Biochemist: How does a small helical binder grip a surface where threonine hydroxyls, tyrosine rings and exposed backbone lie among charged side chains? It has to cover the greasy parts while replacing the water around the polar ones. The target is a MerR family DNA-binding protein from Actinomycetota.

Its sequence is: MRIGDLAAHAGVTAKTVRYYESIGLMEEAPRHANGYRDYGDDALAQLRFIRDSQAAGLSLAETGEILAMKRAGESTCQHTRALLERRLEDIERQIDSLLAAKAELLAMHARAETLDPVACTDPARCQVIEAGRADHHGAHVHGSGPALLGSTIPMRVGA

The starting minibinder, 67 residues long, is: DNREELLKEIASYMKDIKLFSAQYNILAEKIERGEATPEEIKEYKFVGELIKSLAEDLIESIEELLQ

Structural biologist: The structures and binding changes we discuss are computational predictions, not observations. The binder meets the target with two helices. Each step mutates the parent sequence, meaning the best design so far.

Biochemist: The first step is E to D at position 29. What happens?

Structural biologist: Predicted binding is about the same. Binder E29, in the first helix, only grazes target Q94, and the shorter aspartate has no steady partner. There seems little to lose here, and the parent sequence stays.

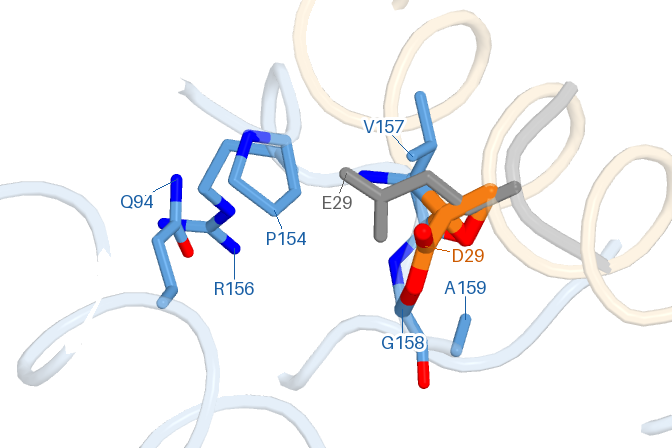
E to D at position 29 near target Q94, with the old side chain gray, the new one orange and target residues blue. These views use one predicted model apiece and draw its polar contacts as dashes; only those that persist from model to model count as bonds in the text.

Biochemist: What about F to W at position 20, with I to T at position 26?

Structural biologist: That variant is predicted to bind more weakly and is dropped. In the first helix, binder F20 nestles against target T16, Y19, Y20 and Q54. Tryptophan keeps those neighbours, reaches target L60 and hydrogen-bonds to T16. Binder I26 rests against target G57 and R87, whereas threonine only skims R87. Either the bulkier ring or the lost packing could outweigh the added contacts.

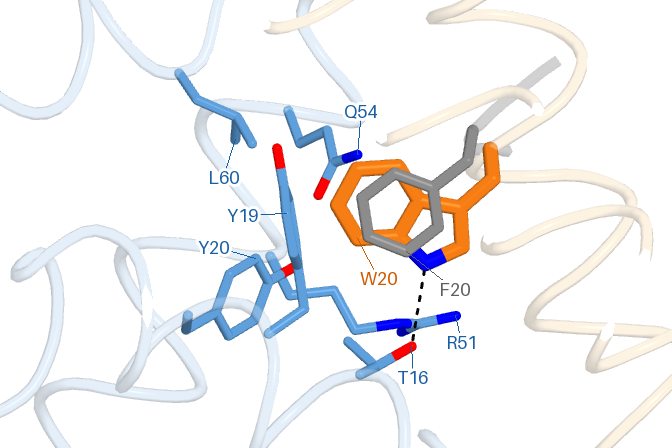
F to W at position 20, among target T16, Y19, Y20, Q54 and L60.

Biochemist: And F to L at position 20, with L to V at position 27?

Structural biologist: Predicted binding is far weaker, and the binder cannot be placed reliably. Leucine removes the aromatic ring beside the target's tyrosines, while binder L27 had only brushed target S59. I suspect position 20, but this pair cannot separate the effects. Neither mutation is kept.

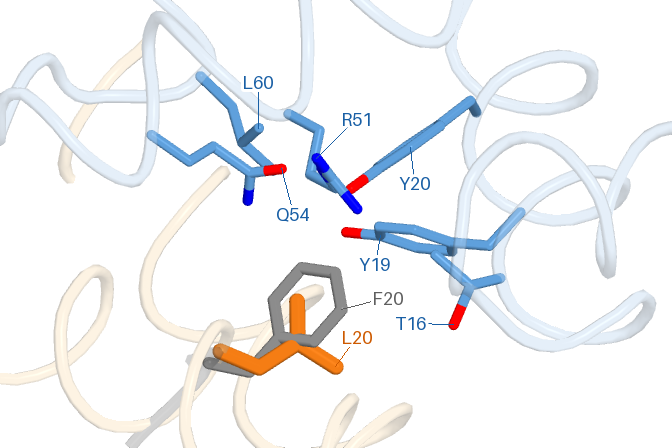
F to L at position 20, with target T16, Y19, Y20 and Q54.

Biochemist: In the second helix, what comes of F to V at position 46 and D to Q at position 57?

Structural biologist: The pair underperforms in silico and is discarded. Valine still touches target Y19, as phenylalanine did. Binder D57, however, had a salt bridge with target K15, which neutral glutamine hardly contacts. Losing that charge pair is a plausible cause.

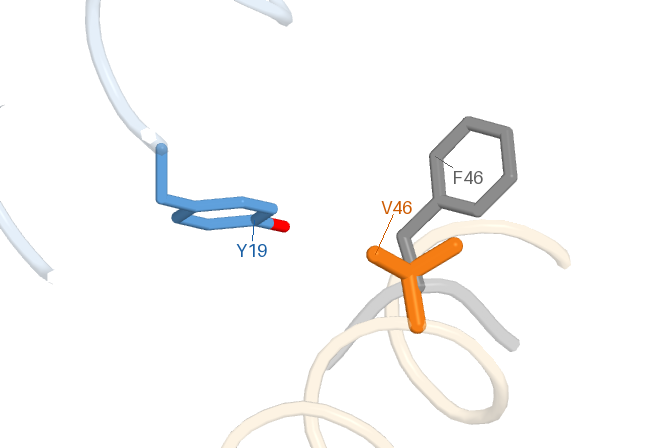
F to V at position 46, beside target Y19.

Biochemist: How about L to S at position 19 and E to M at position 43?

Structural biologist: They are predicted to weaken binding greatly, leaving no trustworthy arrangement, so the parent sequence stands. Binder L19 lies against target Q54. Binder E43 sits against target S59 and L60 and hydrogen-bonds to the backbone of L60 and A61. Serine offers less packing surface, and methionine cannot match a carboxylate at accepting backbone hydrogen bonds. Either loss might matter.

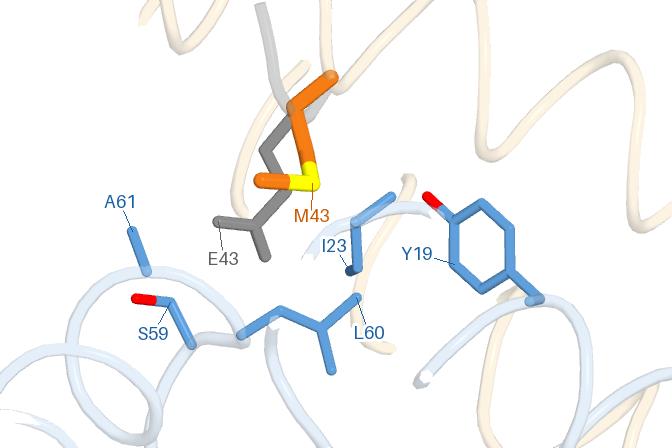
E to M at position 43, near target S59, L60 and A61.

Biochemist: Then E to T at position 40, with E to V at position 43?

Structural biologist: This is a far poorer predicted binder, and it is set aside. Binder E40 had hydrogen-bonded to target S59, next to the backbone held by binder E43. Neither replacement keeps a steady contact, and the first helix's contacts shift too. The long glutamates appear to secure this stretch of target, though their separate shares are unknown.

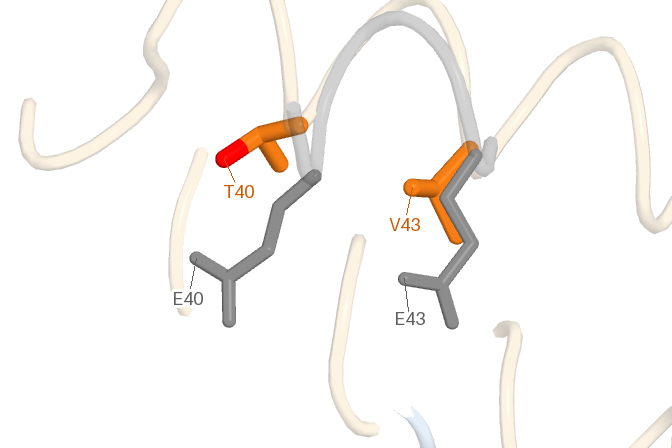
E to V at position 43 and E to T at position 40, with the old binder laid onto the new pose and no target residue near enough to draw.

Biochemist: What does L to M at position 19 do?

Structural biologist: Predicted binding is stronger, and this becomes the parent sequence. Methionine lies against target Q54, just as leucine did. Nearby, binder Q23 gains a hydrogen bond to the backbone of target L58, while binder F20 loses contact with Q54. A flexible, unbranched chain may fit this spot better, but the contacts don't clearly explain the gain.

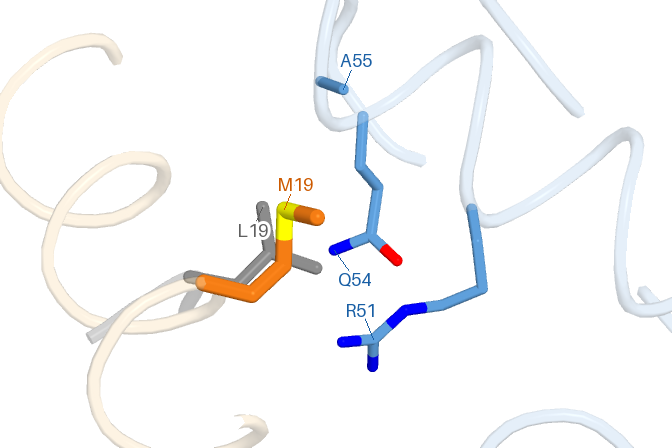
L to M at position 19, beside target R51, Q54 and A55.

Biochemist: Next comes D to N at position 16, with E to D at position 32.

Structural biologist: That design is predicted to bind far more weakly and is not kept. Binder position 32 has no steady contact either way. Binder D16, in the first helix, tucks against target V12 and T13, hydrogen-bonding to the T13 backbone and the hydroxyls of T13 and T16. Asparagine keeps much of this and adds a bond to the target's G11 backbone, but loses the T13 hydroxyl. I infer that this bond, or the negative charge near target R51, matters, although aspartate at position 32 could also destabilize the helix.

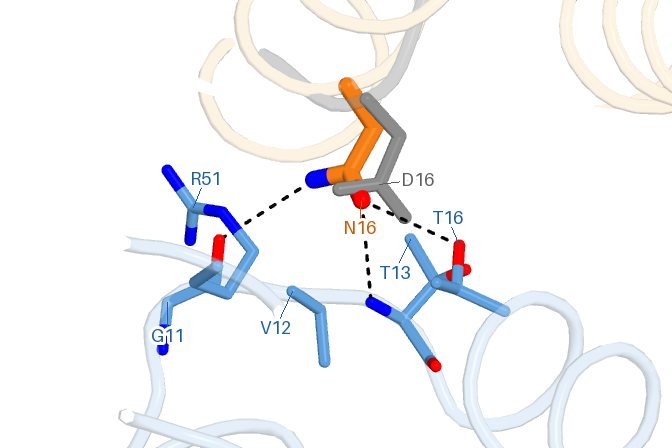
D to N at position 16, among target G11, V12, T13, T16 and R51.

Biochemist: And D to Q at position 16, with E to D at position 40?

Structural biologist: Predicted binding is much weaker, with no dependable placement, so both are dropped. Glutamine puts a longer, neutral chain by the target's threonines, and aspartate shortens the reach toward target S59. Both could upset hydrogen bonds, which need precise geometry.

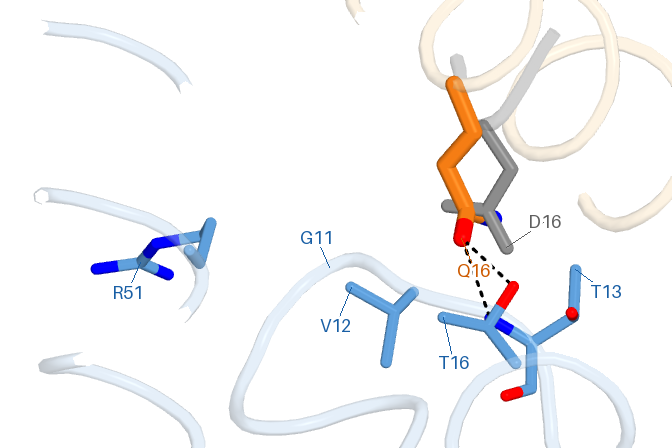
D to Q at position 16, near target T13, T16 and R51.

Biochemist: What about Y to T at position 13, D to L at position 16, E to Y at position 29 and S to W at position 53?

Structural biologist: The combination badly underperforms in silico and is rejected. No credible complex emerges. In the parent sequence, binder Y13 covers target T13, binder S53 hydrogen-bonds to target K15, and binder E29 has no steady partner. Leucine's side chain cannot make the hydrogen bonds of binder D16, but blame cannot be assigned among four mutations.

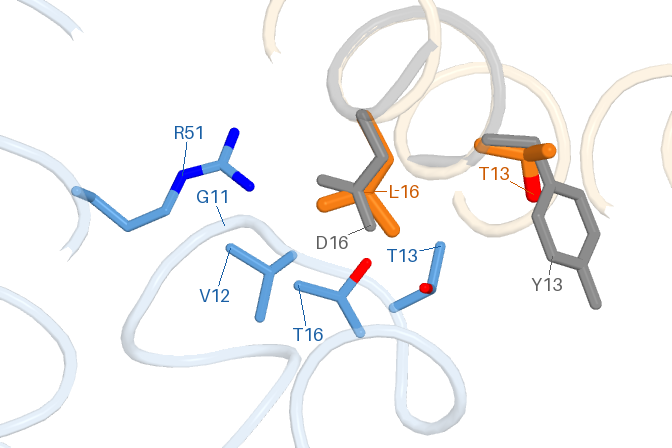
D to L at position 16 and Y to T at position 13, with the variant laid onto the earlier design's pose near target V12, T13 and T16.

Biochemist: Take D to I at position 16, F to S at position 20, Q to S at position 23 and L to H at position 54.

Structural biologist: The result is a much poorer predicted binder of uncertain position, and the parent sequence is unchanged. The carboxylate and aromatic ring disappear together. Binder Q23, which bonded to the target's L58 backbone, is shortened, and binder L54, which leaned on target K15, turns polar. Probably too much support goes at once.

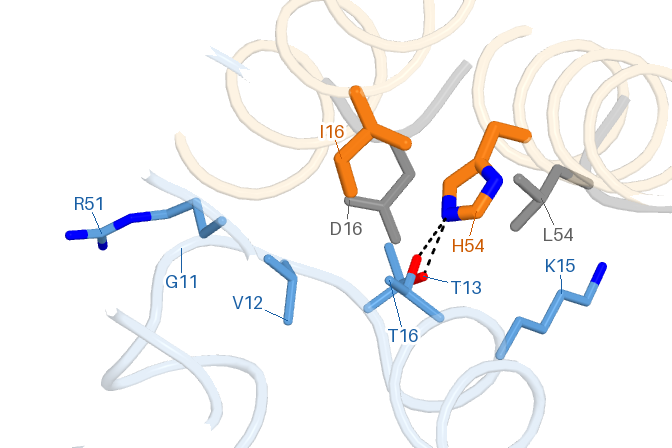
D to I at position 16 and L to H at position 54, near target T13, K15 and T16.

Biochemist: What does F to L at position 20 do alone?

Structural biologist: It is predicted to weaken binding sharply, so phenylalanine stays. The ring had covered target T16, Y19 and Y20, while leucine merely grazes target Q54. Hydrophobicity alone seems insufficient, and the patch apparently suits a broad, flat ring. This mutation could also account for the earlier result when paired with valine at position 27.

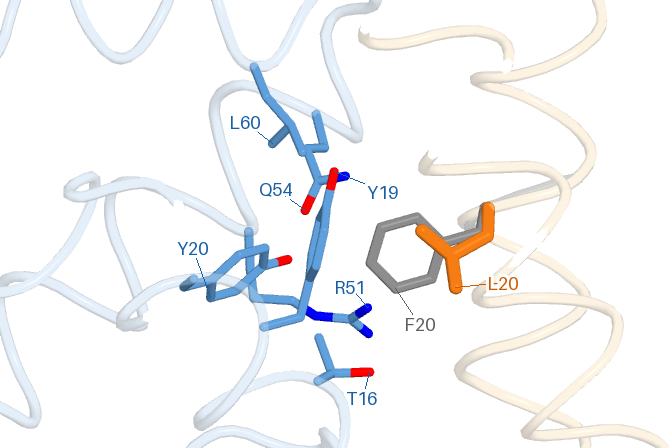
F to L at position 20, among target T16, Y19, Y20 and Q54.

Biochemist: How do E to L at position 32 and L to H at position 50 fare?

Structural biologist: The variant is predicted to bind more tightly, and both join the parent sequence. Binder position 32 still has no steady contact. In the second helix, histidine keeps leucine's packing against target K15 and Y19 and adds a hydrogen bond to target T16. Binder F20 also regains target Q54, and binder Q23 and D57 settle against target L60 and K15, respectively. A ring that both packs and hydrogen-bonds suits this mixed surface, making it the likelier contributor, though it is not isolated.

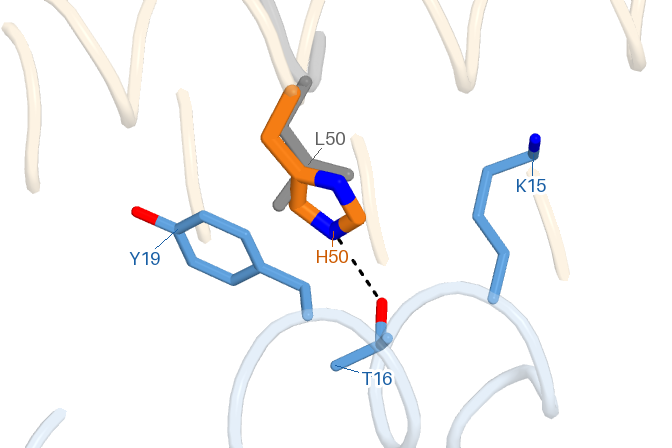
L to H at position 50, beside target K15, T16 and Y19.

Biochemist: And S to D at position 53?

Structural biologist: Predicted binding is essentially unchanged, so serine stays. Its hydrogen bond to target K15 gives way to simple contact, without a salt bridge. That lysine already pairs with binder D57, so perhaps another carboxylate adds little.

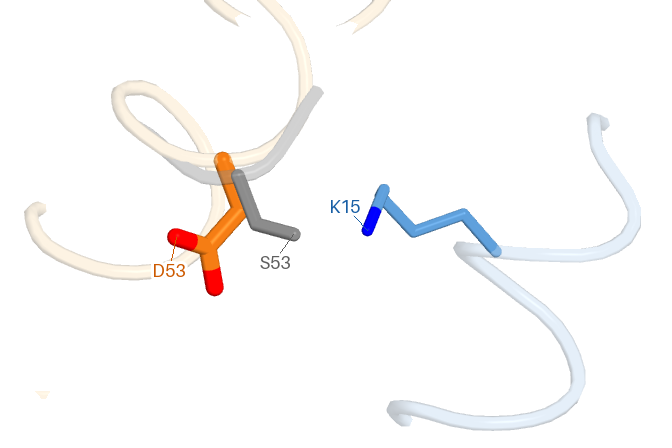
S to D at position 53, next to target K15.

Biochemist: What about E to T at position 35?

Structural biologist: It performs about equally in silico and is not adopted. This position lies in the loop between the binder's helices, and neither residue steadily touches the target.

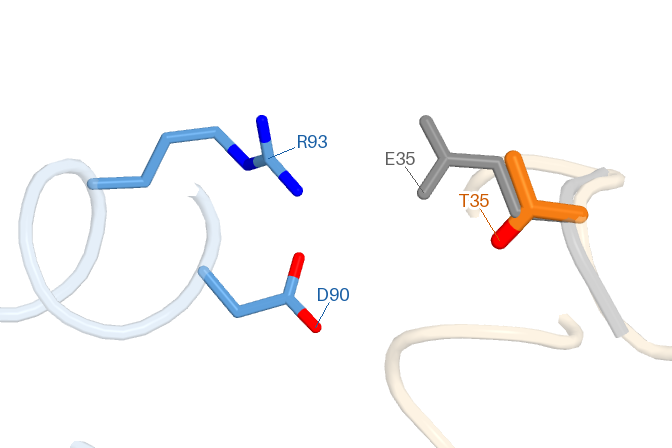
E to T at position 35, with target D90 and R93.

Biochemist: Now K to R at position 30, R to H at position 33, E to T at position 35 and F to G at position 46?

Structural biologist: Together they outperform the parent sequence in silico and are kept. Late in the first helix, binder R30 retains lysine's salt bridge to target E62 and adds one to D90, while lying against the like-charged target R86. Binder H33 gives up arginine's bridge to D90 but rests against target R93, probably easing repulsion there. The backbone of binder T35 now hydrogen-bonds to R86, which also pairs with binder E40. Binder position 46 only skims target Y19 before and after, but the backbone of binder V47 gains a hydrogen bond to that tyrosine. Better charge matching may explain the gain, but no single mutation can take the credit.

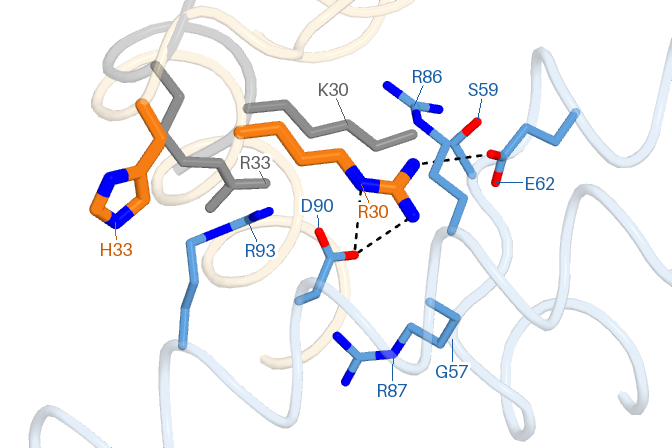
K to R at position 30 and R to H at position 33, near target E62, R86, D90 and R93.

Biochemist: Which design is best overall?

Structural biologist: That one, a far better predicted binder than the start. It carries M19, R30, L32, H33, T35, G46 and H50.

Its sequence is: DNREELLKEIASYMKDIKMFSAQYNILAERILHGTATPEEIKEYKGVGEHIKSLAEDLIESIEELLQ

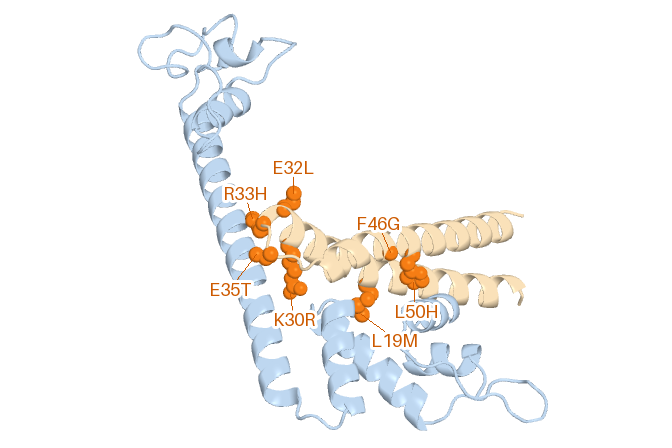
The whole final complex, with the target pale blue, the binder pale orange and side chains that differ from the start as orange spheres.

Biochemist: So what does this target want from a binder?

Structural biologist: The predictions most clearly favor phenylalanine at binder position 20, against target T16, Y19 and Y20, and methionine at position 19, which ends up against target R51, Q54 and A55. Single mutations support both choices.

With less certainty, grouped mutations favor well-placed binder carboxylates: D16 for target T13, T16 and R51, E40 and E43 for the target stretch from S59 to A61, and D57 for target K15. They also favor a polar ring at binder position 50, and arginine at position 30 between target E62 and D90, with histidine at position 33 beside target R93.

The predictions argue against replacing the ring of binder F20 with leucine, or neutralizing those carboxylates, even with similar-looking amides. Nor do they reward every addition: the tryptophan variant gains contacts yet underperforms, and an extra acid beside target K15 brings no predicted benefit.